# Designing a minibinder against mannose-1-phosphate guanylyltransferase

The target is a bacterial mannose-1-phosphate guanylyltransferase.

Target sequence: MIHNLMYIELKTGYCDDGPAWIGYVKTSKTKNTIYFNNHAFQKSIGNYSNYIDIENGDEYWISGLKKKESNRHWAGHGKIMIDQRAVKEYLTLINEQELPLHLFEIVKIEDTFPIERVHKLLNEKRA

Starting binder: GLSEREREAIAELIRILEALPIFLGRIARKAAFLGPNDPRVREQFEKGMRWFEEKLDEWIRKNLQ

Predicted starting complex, target first:
């Protein structure tokens, strides 16, 4: 599956309401790399995180969407930035008619996937 | 016993204090990833420490007489 609707949250550690998104990710054919919003992530289990941005070391929580509860990981809060293209699919998934705008901000997310940049980076690192 | 206001104040303090070692761990792992001399490590560290200082000062002003 090349594009999946997922939840993406940056883990800052000093604020439980760091930026978070619902948007379409692209997964590499080997499934080792997830691309989203001009970033590339690989699995790296940390304290309350499961992915790391392989270019800058930022820790993330990336997961499937929750149907009955908040998508925020742990005690996080704050609005979630949802891709404008994903609103209908998300509402269908959670069986709702309207998006609660006190919990979500509708944003435009472009499909920018740094595949060549990441391949170069990974080839430069010793295997 | 403790009032509802007092319980909420204590819970807020615990959340602030419990976040600090998690944050420091993230900084340490970022330093290992980028190198400790990368300016992004210091920038993130300083921003987070300012946040914690401000939250603790705000908590003290609000809750300690």
């Amino acid at each position: 599956m090349i594009h999946n609707l997922m939840y993406i949250e940056l883990k800052t550690g000093y604020c439980d309401d760091g930026p978070a998104w619902i948007g379409y990710v692209k997964t590499s054919k080997t499934k080792n790399t997830i691309y989203f919003n001009n970033h590339a992530f690989q699995k790296s289990i940390g304290n309350y995180s499961n992915y790391i941005d392989i270019e800058n070391g930022d820790e993330y929580w990336i997961s499937g969407l929750k149907k009955k509860e908040s998508n925020r990981h742990w005690a996080g809060h704050g609005k979630i930035m949802i891709d404008q293209r994903a609103v209908k699919e998300y509402l269908t998934l959670i069986n709702e008619q309207e998006l609660p705008l006190h919990l979500f901000e509708i944003v435009k997310i472009e499909d920018t996937f740094p595949i060549e940049r990441v391949h170069k980076l990974l080839n430069e690192k010793r295997a | 016993g403790l009032s509802e206001r007092e319980r909420e104040a204590i819970a807020e303090l615990i959340r602030i204090l419990e976040a600090l070692p998690i944050f420091l761990g993230r900084i340490a792992r970022k330093a290992a990833f980028l190198g400790p001399n990368d300016p992004r490590v210091r920038e993130q560290f300083e921003k987070g420490m300012r946040w914690f200082e401000e939250k603790l000062d705000e908590w003290i002003r609000k809750n300690l007489q």

All structures and outcomes here are computed by a model, not measured in an experiment.

## 1. What does I22R do?

In the binder's first helix, I22 rests against target Y48. Replacing it with arginine leaves predicted affinity about the same, so the starting design remains the incumbent, the best design so far. R22 also lies against Y48, and its hydrocarbon stem probably stands in for isoleucine.

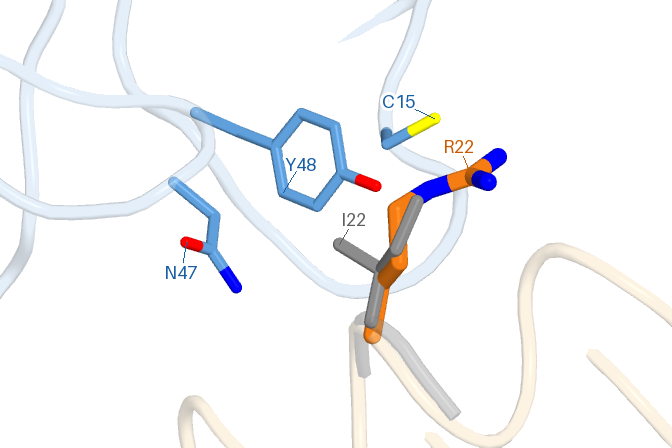
I22R beside target C15, N47 and Y48, with the old side chain gray, the new one orange and target residues blue. Throughout, dashed lines are the polar contacts of just the one model drawn; only those that persist from model to model count as bonds in the text.

## 2. How does G25A fare?

Binder G25, also in the first helix, has no steady contact with the target. By the model, the alanine mutant is about as likely to bind, and the incumbent stays. The added methyl group only grazes target N47, apparently too lightly to matter.

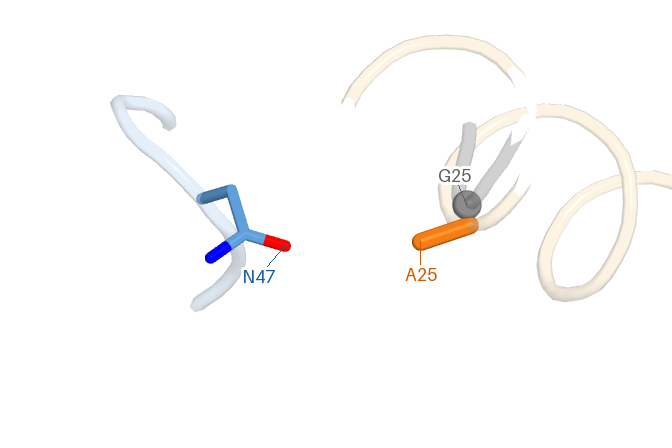
G25A with target N47.

## 3. What happens with F23W and K30L together?

Binder F23 sits against target G13 and Y14, while binder K30 forms a salt bridge with target D58. The mutant is far less likely to bind, by the model, and is dropped. It cannot be placed reliably on the target, so its contacts are unknown. A bulkier ring, a lost charge or both could be responsible.

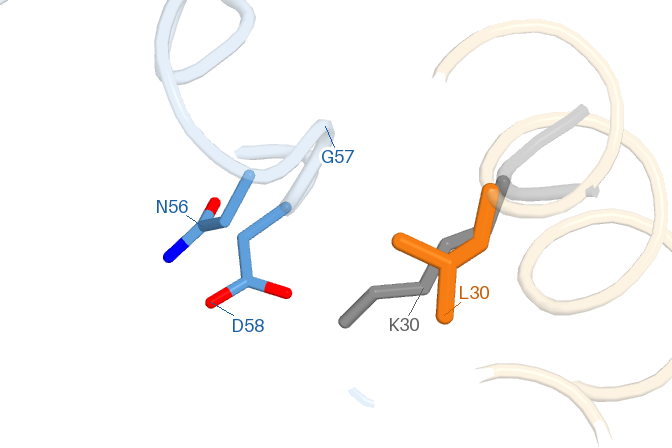
K30L, with the mutant laid onto the incumbent's pose, beside target N56, G57 and D58.

## 4. What comes of Q44T?

From the binder's second helix, Q44 brushes target T12 and D58. No real change in affinity is expected, and the incumbent holds. The shorter threonine has no steady partner on the target, which suggests that glutamine's light contacts contribute little.

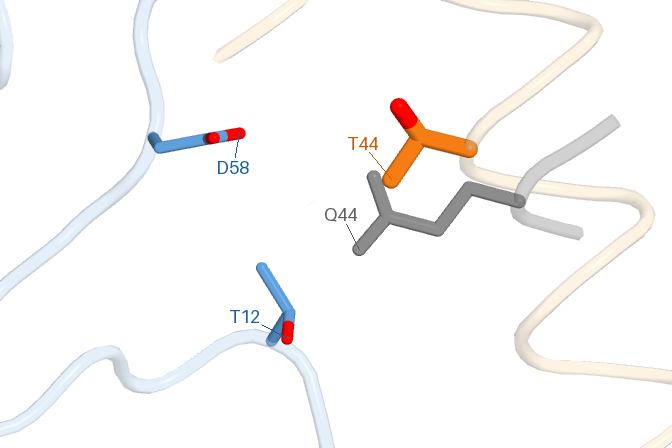
Q44T near target T12 and D58.

## 5. What is the effect of W51E?

Binder W51, in the second helix, leans on target Y14. The substitution is expected to enhance affinity, and this mutant becomes the incumbent.

E51 makes a hydrogen bond to the backbone of target Y14. Loops often leave backbone amides available, so a carboxylate may suit this spot better than a large ring. Other changes may contribute too. Binder R26 gains a hydrogen bond to the backbone of target G13 and escapes the nearby positive charge of target K11, though it loses its salt bridge with target E59. Binder K30 and F33 pick up contacts with target G57 and E55, respectively.

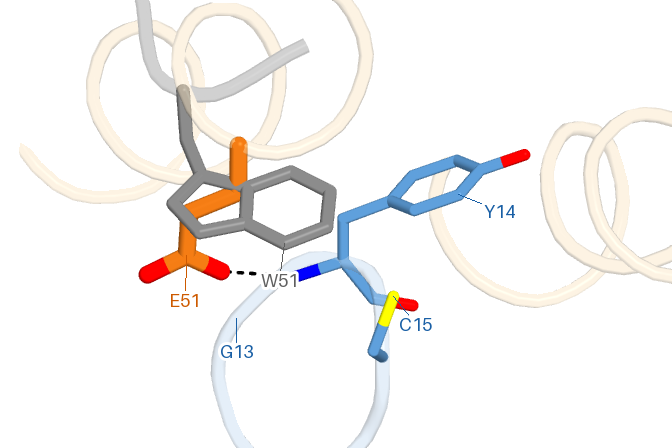
W51E with target G13, Y14 and C15.

## 6. What does I22R do alongside E51?

In the new incumbent, binder I22 touches both Y48 and W74 of the target. Arginine now makes the design more likely to bind, by the model, and is carried forward with E51.

R22 keeps the same two partners. Its flat, positive guanidinium group generally suits aromatic rings, and W74 was not a partner in mutant 1, which may explain the difference, although the substitution itself adds no contact. The same substitution can fare differently once its surroundings change.

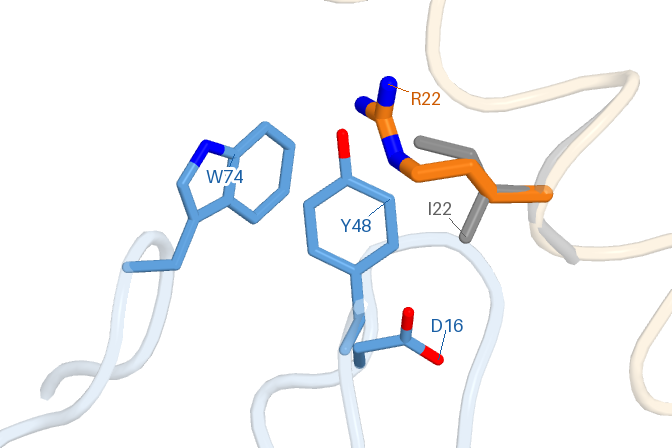
I22R among target D16, Y48 and W74.

## 7. How does R26T play out?

Binder R26, in the first helix, lies against target K11, T12 and E59, hydrogen-bonds to the G13 backbone and forms a salt bridge with D16. Threonine is expected to reduce affinity sharply, so the incumbent stays.

T26 touches only target T12. Binder L20 also loses a backbone hydrogen bond to target Y14, and binder R22 leaves target W74 while pairing with D16. The few contacts gained elsewhere seem unable to replace a long, charged side chain at position 26.

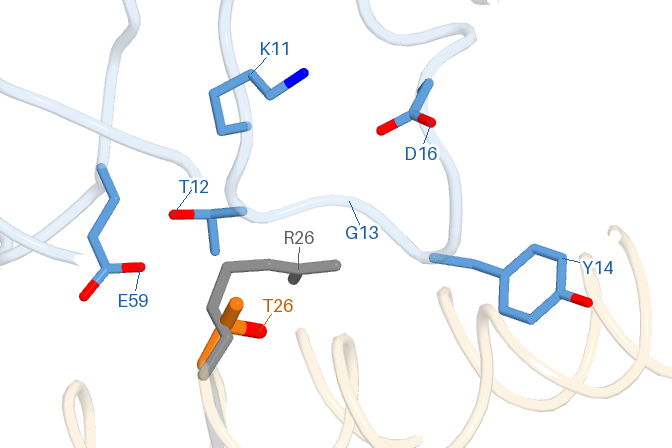
R26T with target K11, T12, G13, Y14, D16 and E59.

## 8. What follows from L34F?

Binder L34, late in the first helix, rests on target N56. By the model, the mutant is less likely to bind, and leucine is retained. F34 still meets N56, but its binder neighbor F33 loses target I52 and I54. The larger ring may therefore disturb hydrophobic packing next door.

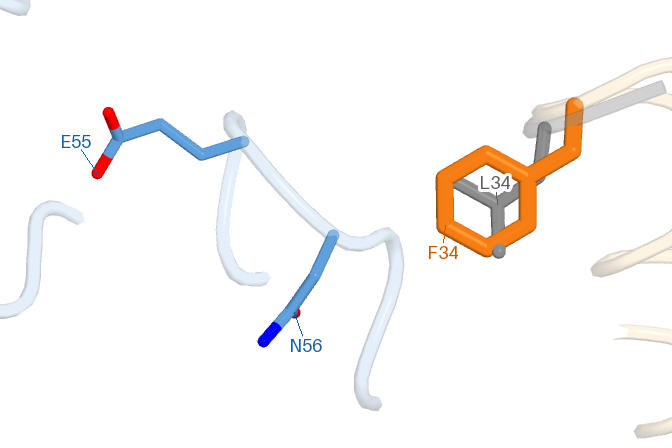
L34F beside target E55 and N56.

## 9. What do F23Y and R40F do as a pair?

Binder F23 contacts target Y14, and binder R40, in the second helix, just reaches target N56. A large reduction in affinity is expected, and neither substitution is kept.

Y23 lies against target G13 and Y14, F40 has no steady contact, and binder L34 loses target N56. The added hydroxyl may be awkward against the loop, or removing the arginine may matter. The contacts do not explain so large a drop or separate the two causes.

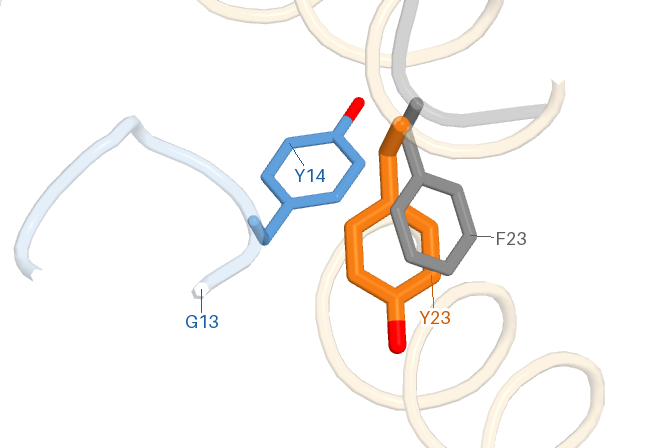
F23Y with target G13 and Y14.

## 10. How do R22W and R26H fare together?

Binder R22 touches target Y48 and W74, while binder R26 engages target K11, T12, G13, D16 and E59. The model finds this mutant much less likely to bind, so both arginines stay.

W22 contacts target K11 and Y48 but not W74. H26 still lies against target K11, T12 and E59, with hydrogen bonds to E59 and the K11 backbone, yet lacks the G13 bond and the D16 salt bridge. Losing two positive charges near an aspartate is a plausible cost, though neither substitution can be blamed alone.

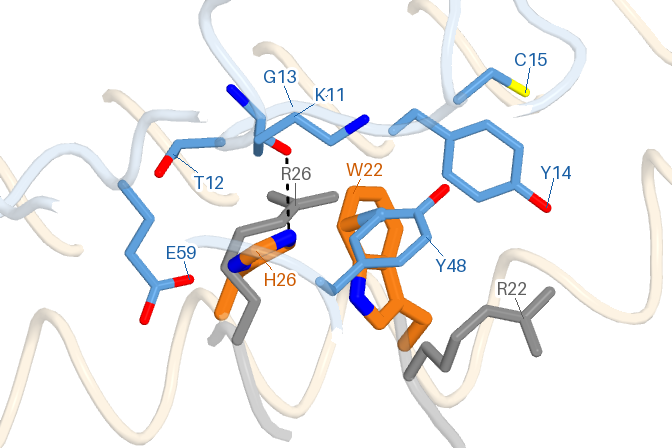
R26H and R22W with target K11, T12, G13, Y14, C15, Y48 and E59.

## 11. What happens with V41A and Q44E?

In the binder's second helix, V41 has no steady target contact and Q44 skims target D58. Together the substitutions are expected to enhance affinity, and both join the incumbent.

A41 likewise has no steady partner, E44 puts a negative charge near the negative D58, and binder K30 loses its contact with target G57. These contacts do not explain the gain. Alanine favors helices more than valine does, which could help, but neither substitution is tested alone.

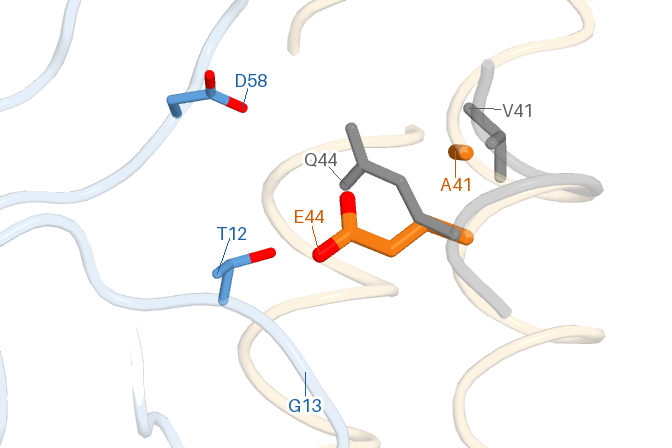
Q44E and V41A with target T12, G13 and D58.

## 12. What is the effect of K30H?

Binder K30 pairs its charge with target D58. Predicted affinity is essentially unchanged with histidine, and the incumbent keeps lysine. H30 hydrogen-bonds to the backbone of target N56 and touches G57, while binder L34 loses its N56 contact. The salt bridge appears replaceable, at least when other contacts take its place.

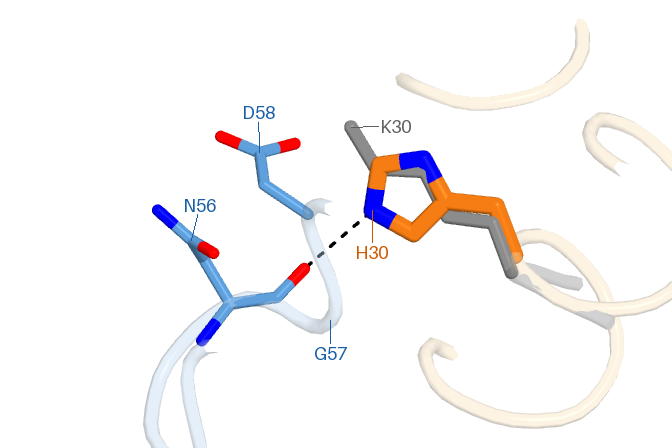
K30H beside target N56, G57 and D58.

## 13. What comes of F33R?

Binder F33 spreads across target I52, I54, E55, N56 and G57. The mutant is about as likely to bind, by the model, and is not adopted.

R33 keeps target I52, hydrogen-bonds to the G57 backbone and forms a salt bridge with E59. Binder R40 also gains contacts with target E55 and N56. On this mixed hydrophobic and acidic surface, polar interactions seem to offset the lost ring packing.

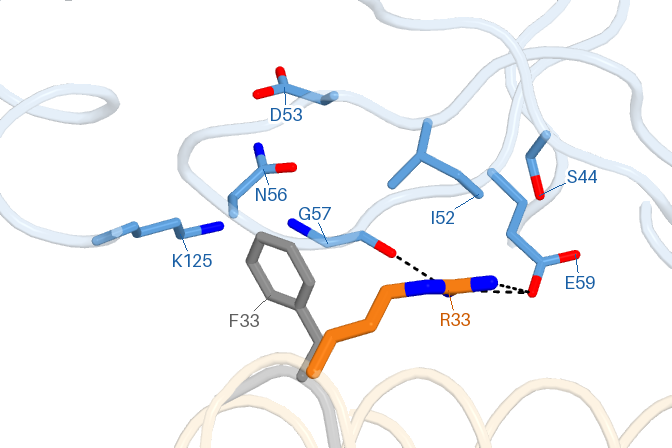
F33R with target S44, I52, D53, N56, G57, E59 and K125.

## 14. How does R26K fare?

Binder R26 rests against target K11, T12 and E59 while bonding to G13 and D16. Lysine is expected to reduce affinity, so arginine remains.

K26 preserves the salt bridge with target D16 and hydrogen-bonds to the K11 and G13 backbones, but loses arginine's packing. Binder K55 also loses target Y14. Charge alone seems insufficient here, and the broad guanidinium group probably fills the site better.

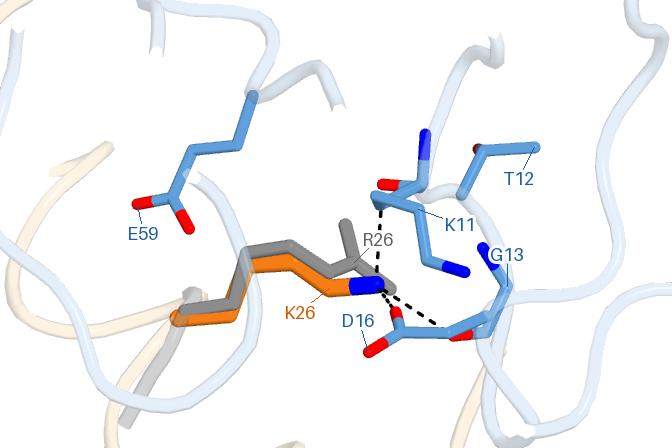
R26K among target K11, T12, G13, D16 and E59.

## 15. What does F23L do?

The ring of binder F23 covers target G13 and Y14. With leucine, the design is far less likely to bind, by the model, and the incumbent stands. L23 keeps Y14 but no longer reaches G13. Glycine leaves its backbone open to a flat ring, and a branched side chain probably fits that surface poorly despite being hydrophobic.

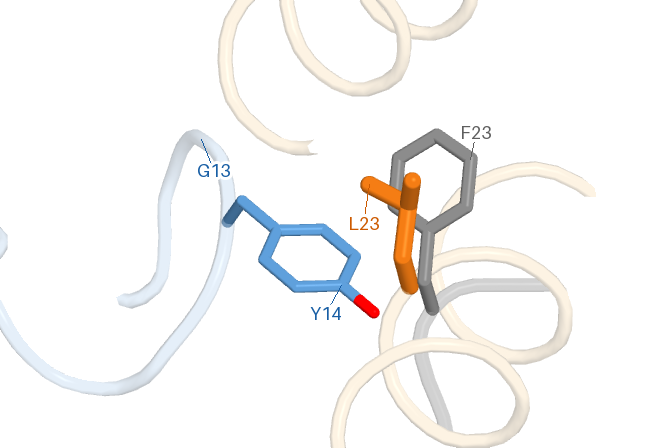
F23L beside target G13 and Y14.

## 16. How do L17V and A19I play out?

In the binder's first helix, L17 grazes target Y14 and A19 sits against it. Expected affinity hardly moves, and neither substitution is carried forward. V17 still only brushes Y14, while I19 contacts both Y14 and target C15. The added contact brings no evident benefit, though opposing effects could be cancelling.

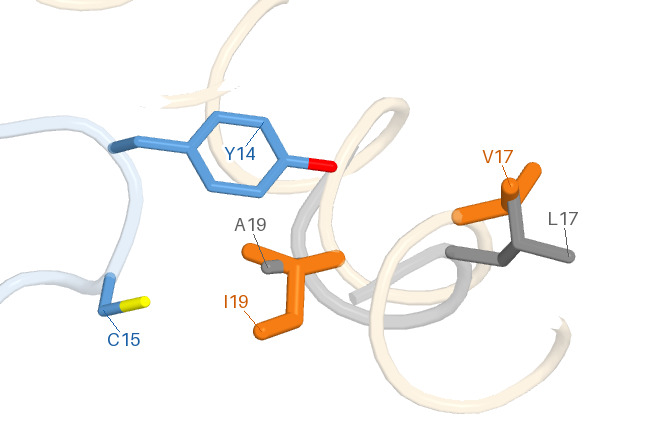
A19I and L17V with target Y14 and C15.

## 17. What follows from E51K?

Binder E51 hydrogen-bonds to the backbone of target Y14. Reversing its charge is expected to reduce affinity, and glutamate stays. K51 merely leans on Y14, as the original tryptophan does, and binder K55 loses its own Y14 contact. Neither the lysine nor the tryptophan side chain is a good hydrogen-bond acceptor, which may be why glutamate outperforms both.

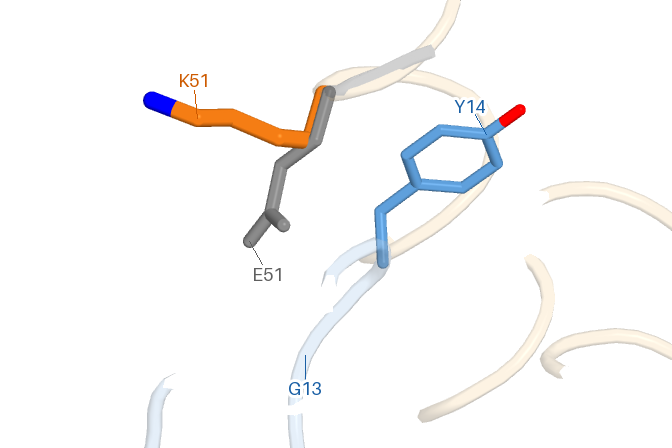
E51K near target G13 and Y14.

## 18. What do R22E and G48I do together?

Binder R22 rests on target Y48 and W74, and binder G48, in the second helix, lightly touches target Y14. By the model, binding becomes much less likely, and the mutant is set aside.

E22 keeps Y48 but loses W74. I48 presses on target G13, while binder F23 loses that contact and binder L20 loses its backbone hydrogen bond to Y14. Binder E44 and K47 gain contacts with the same target loop, evidently without compensating. Isoleucine may crowd the loop, glutamate may be unwelcome near target D16, or both.

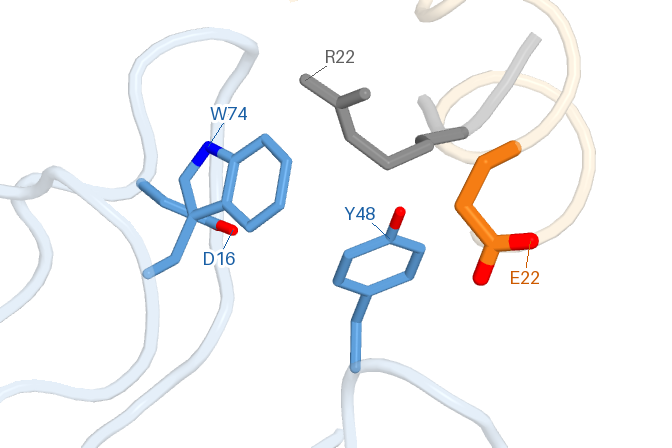
R22E with target D16, Y48 and W74.

## What does this target want from a binder?

The best design overall is mutant 11, which carries I22R, V41A, Q44E and W51E. By the model, it is far more likely to bind than the starting design, and its interface is predicted with confidence.

Final binder: GLSEREREAIAELIRILEALPRFLGRIARKAAFLGPNDPRAREEFEKGMREFEEKLDEWIRKNLQ

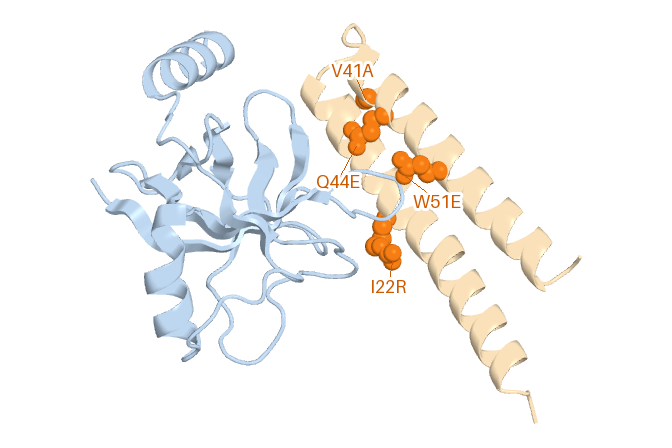
The final complex, with the target pale blue, the binder pale orange and side chains that differ from the start as orange spheres.

The predictions favor a binder that closely fits the target loop from K11 to D16. Binder A19, L20, F23, F52 and K55 surround target Y14, and the backbones of binder I16 and L20 hydrogen-bond to it. The clearest preferences are phenylalanine at binder position 23 to cover target G13, arginine at 26 to combine packing, hydrogen bonding and charge, and glutamate at 51 to bond with the loop's backbone. With E51 present, arginine is also favored at 22, against target Y48 and W74.

A second patch, from target I52 to E59, appears more tolerant. Binder R29 and K30 pair with its acidic residues while F33 and L34 provide packing, but histidine at 30 or arginine at 33 does about as well. Binder A41 and E44 are favored as a pair, for unclear reasons.

The predictions argue against shortening binder R26, replacing F23 with leucine, placing lysine at 51 or enlarging L34 to phenylalanine. Other rings at 23, tryptophan or glutamate at 22, and bulk at 48 are suspect, though each appears only in double mutants. Even conservative substitutions can reduce predicted affinity where the binder meets the target's Y14 loop.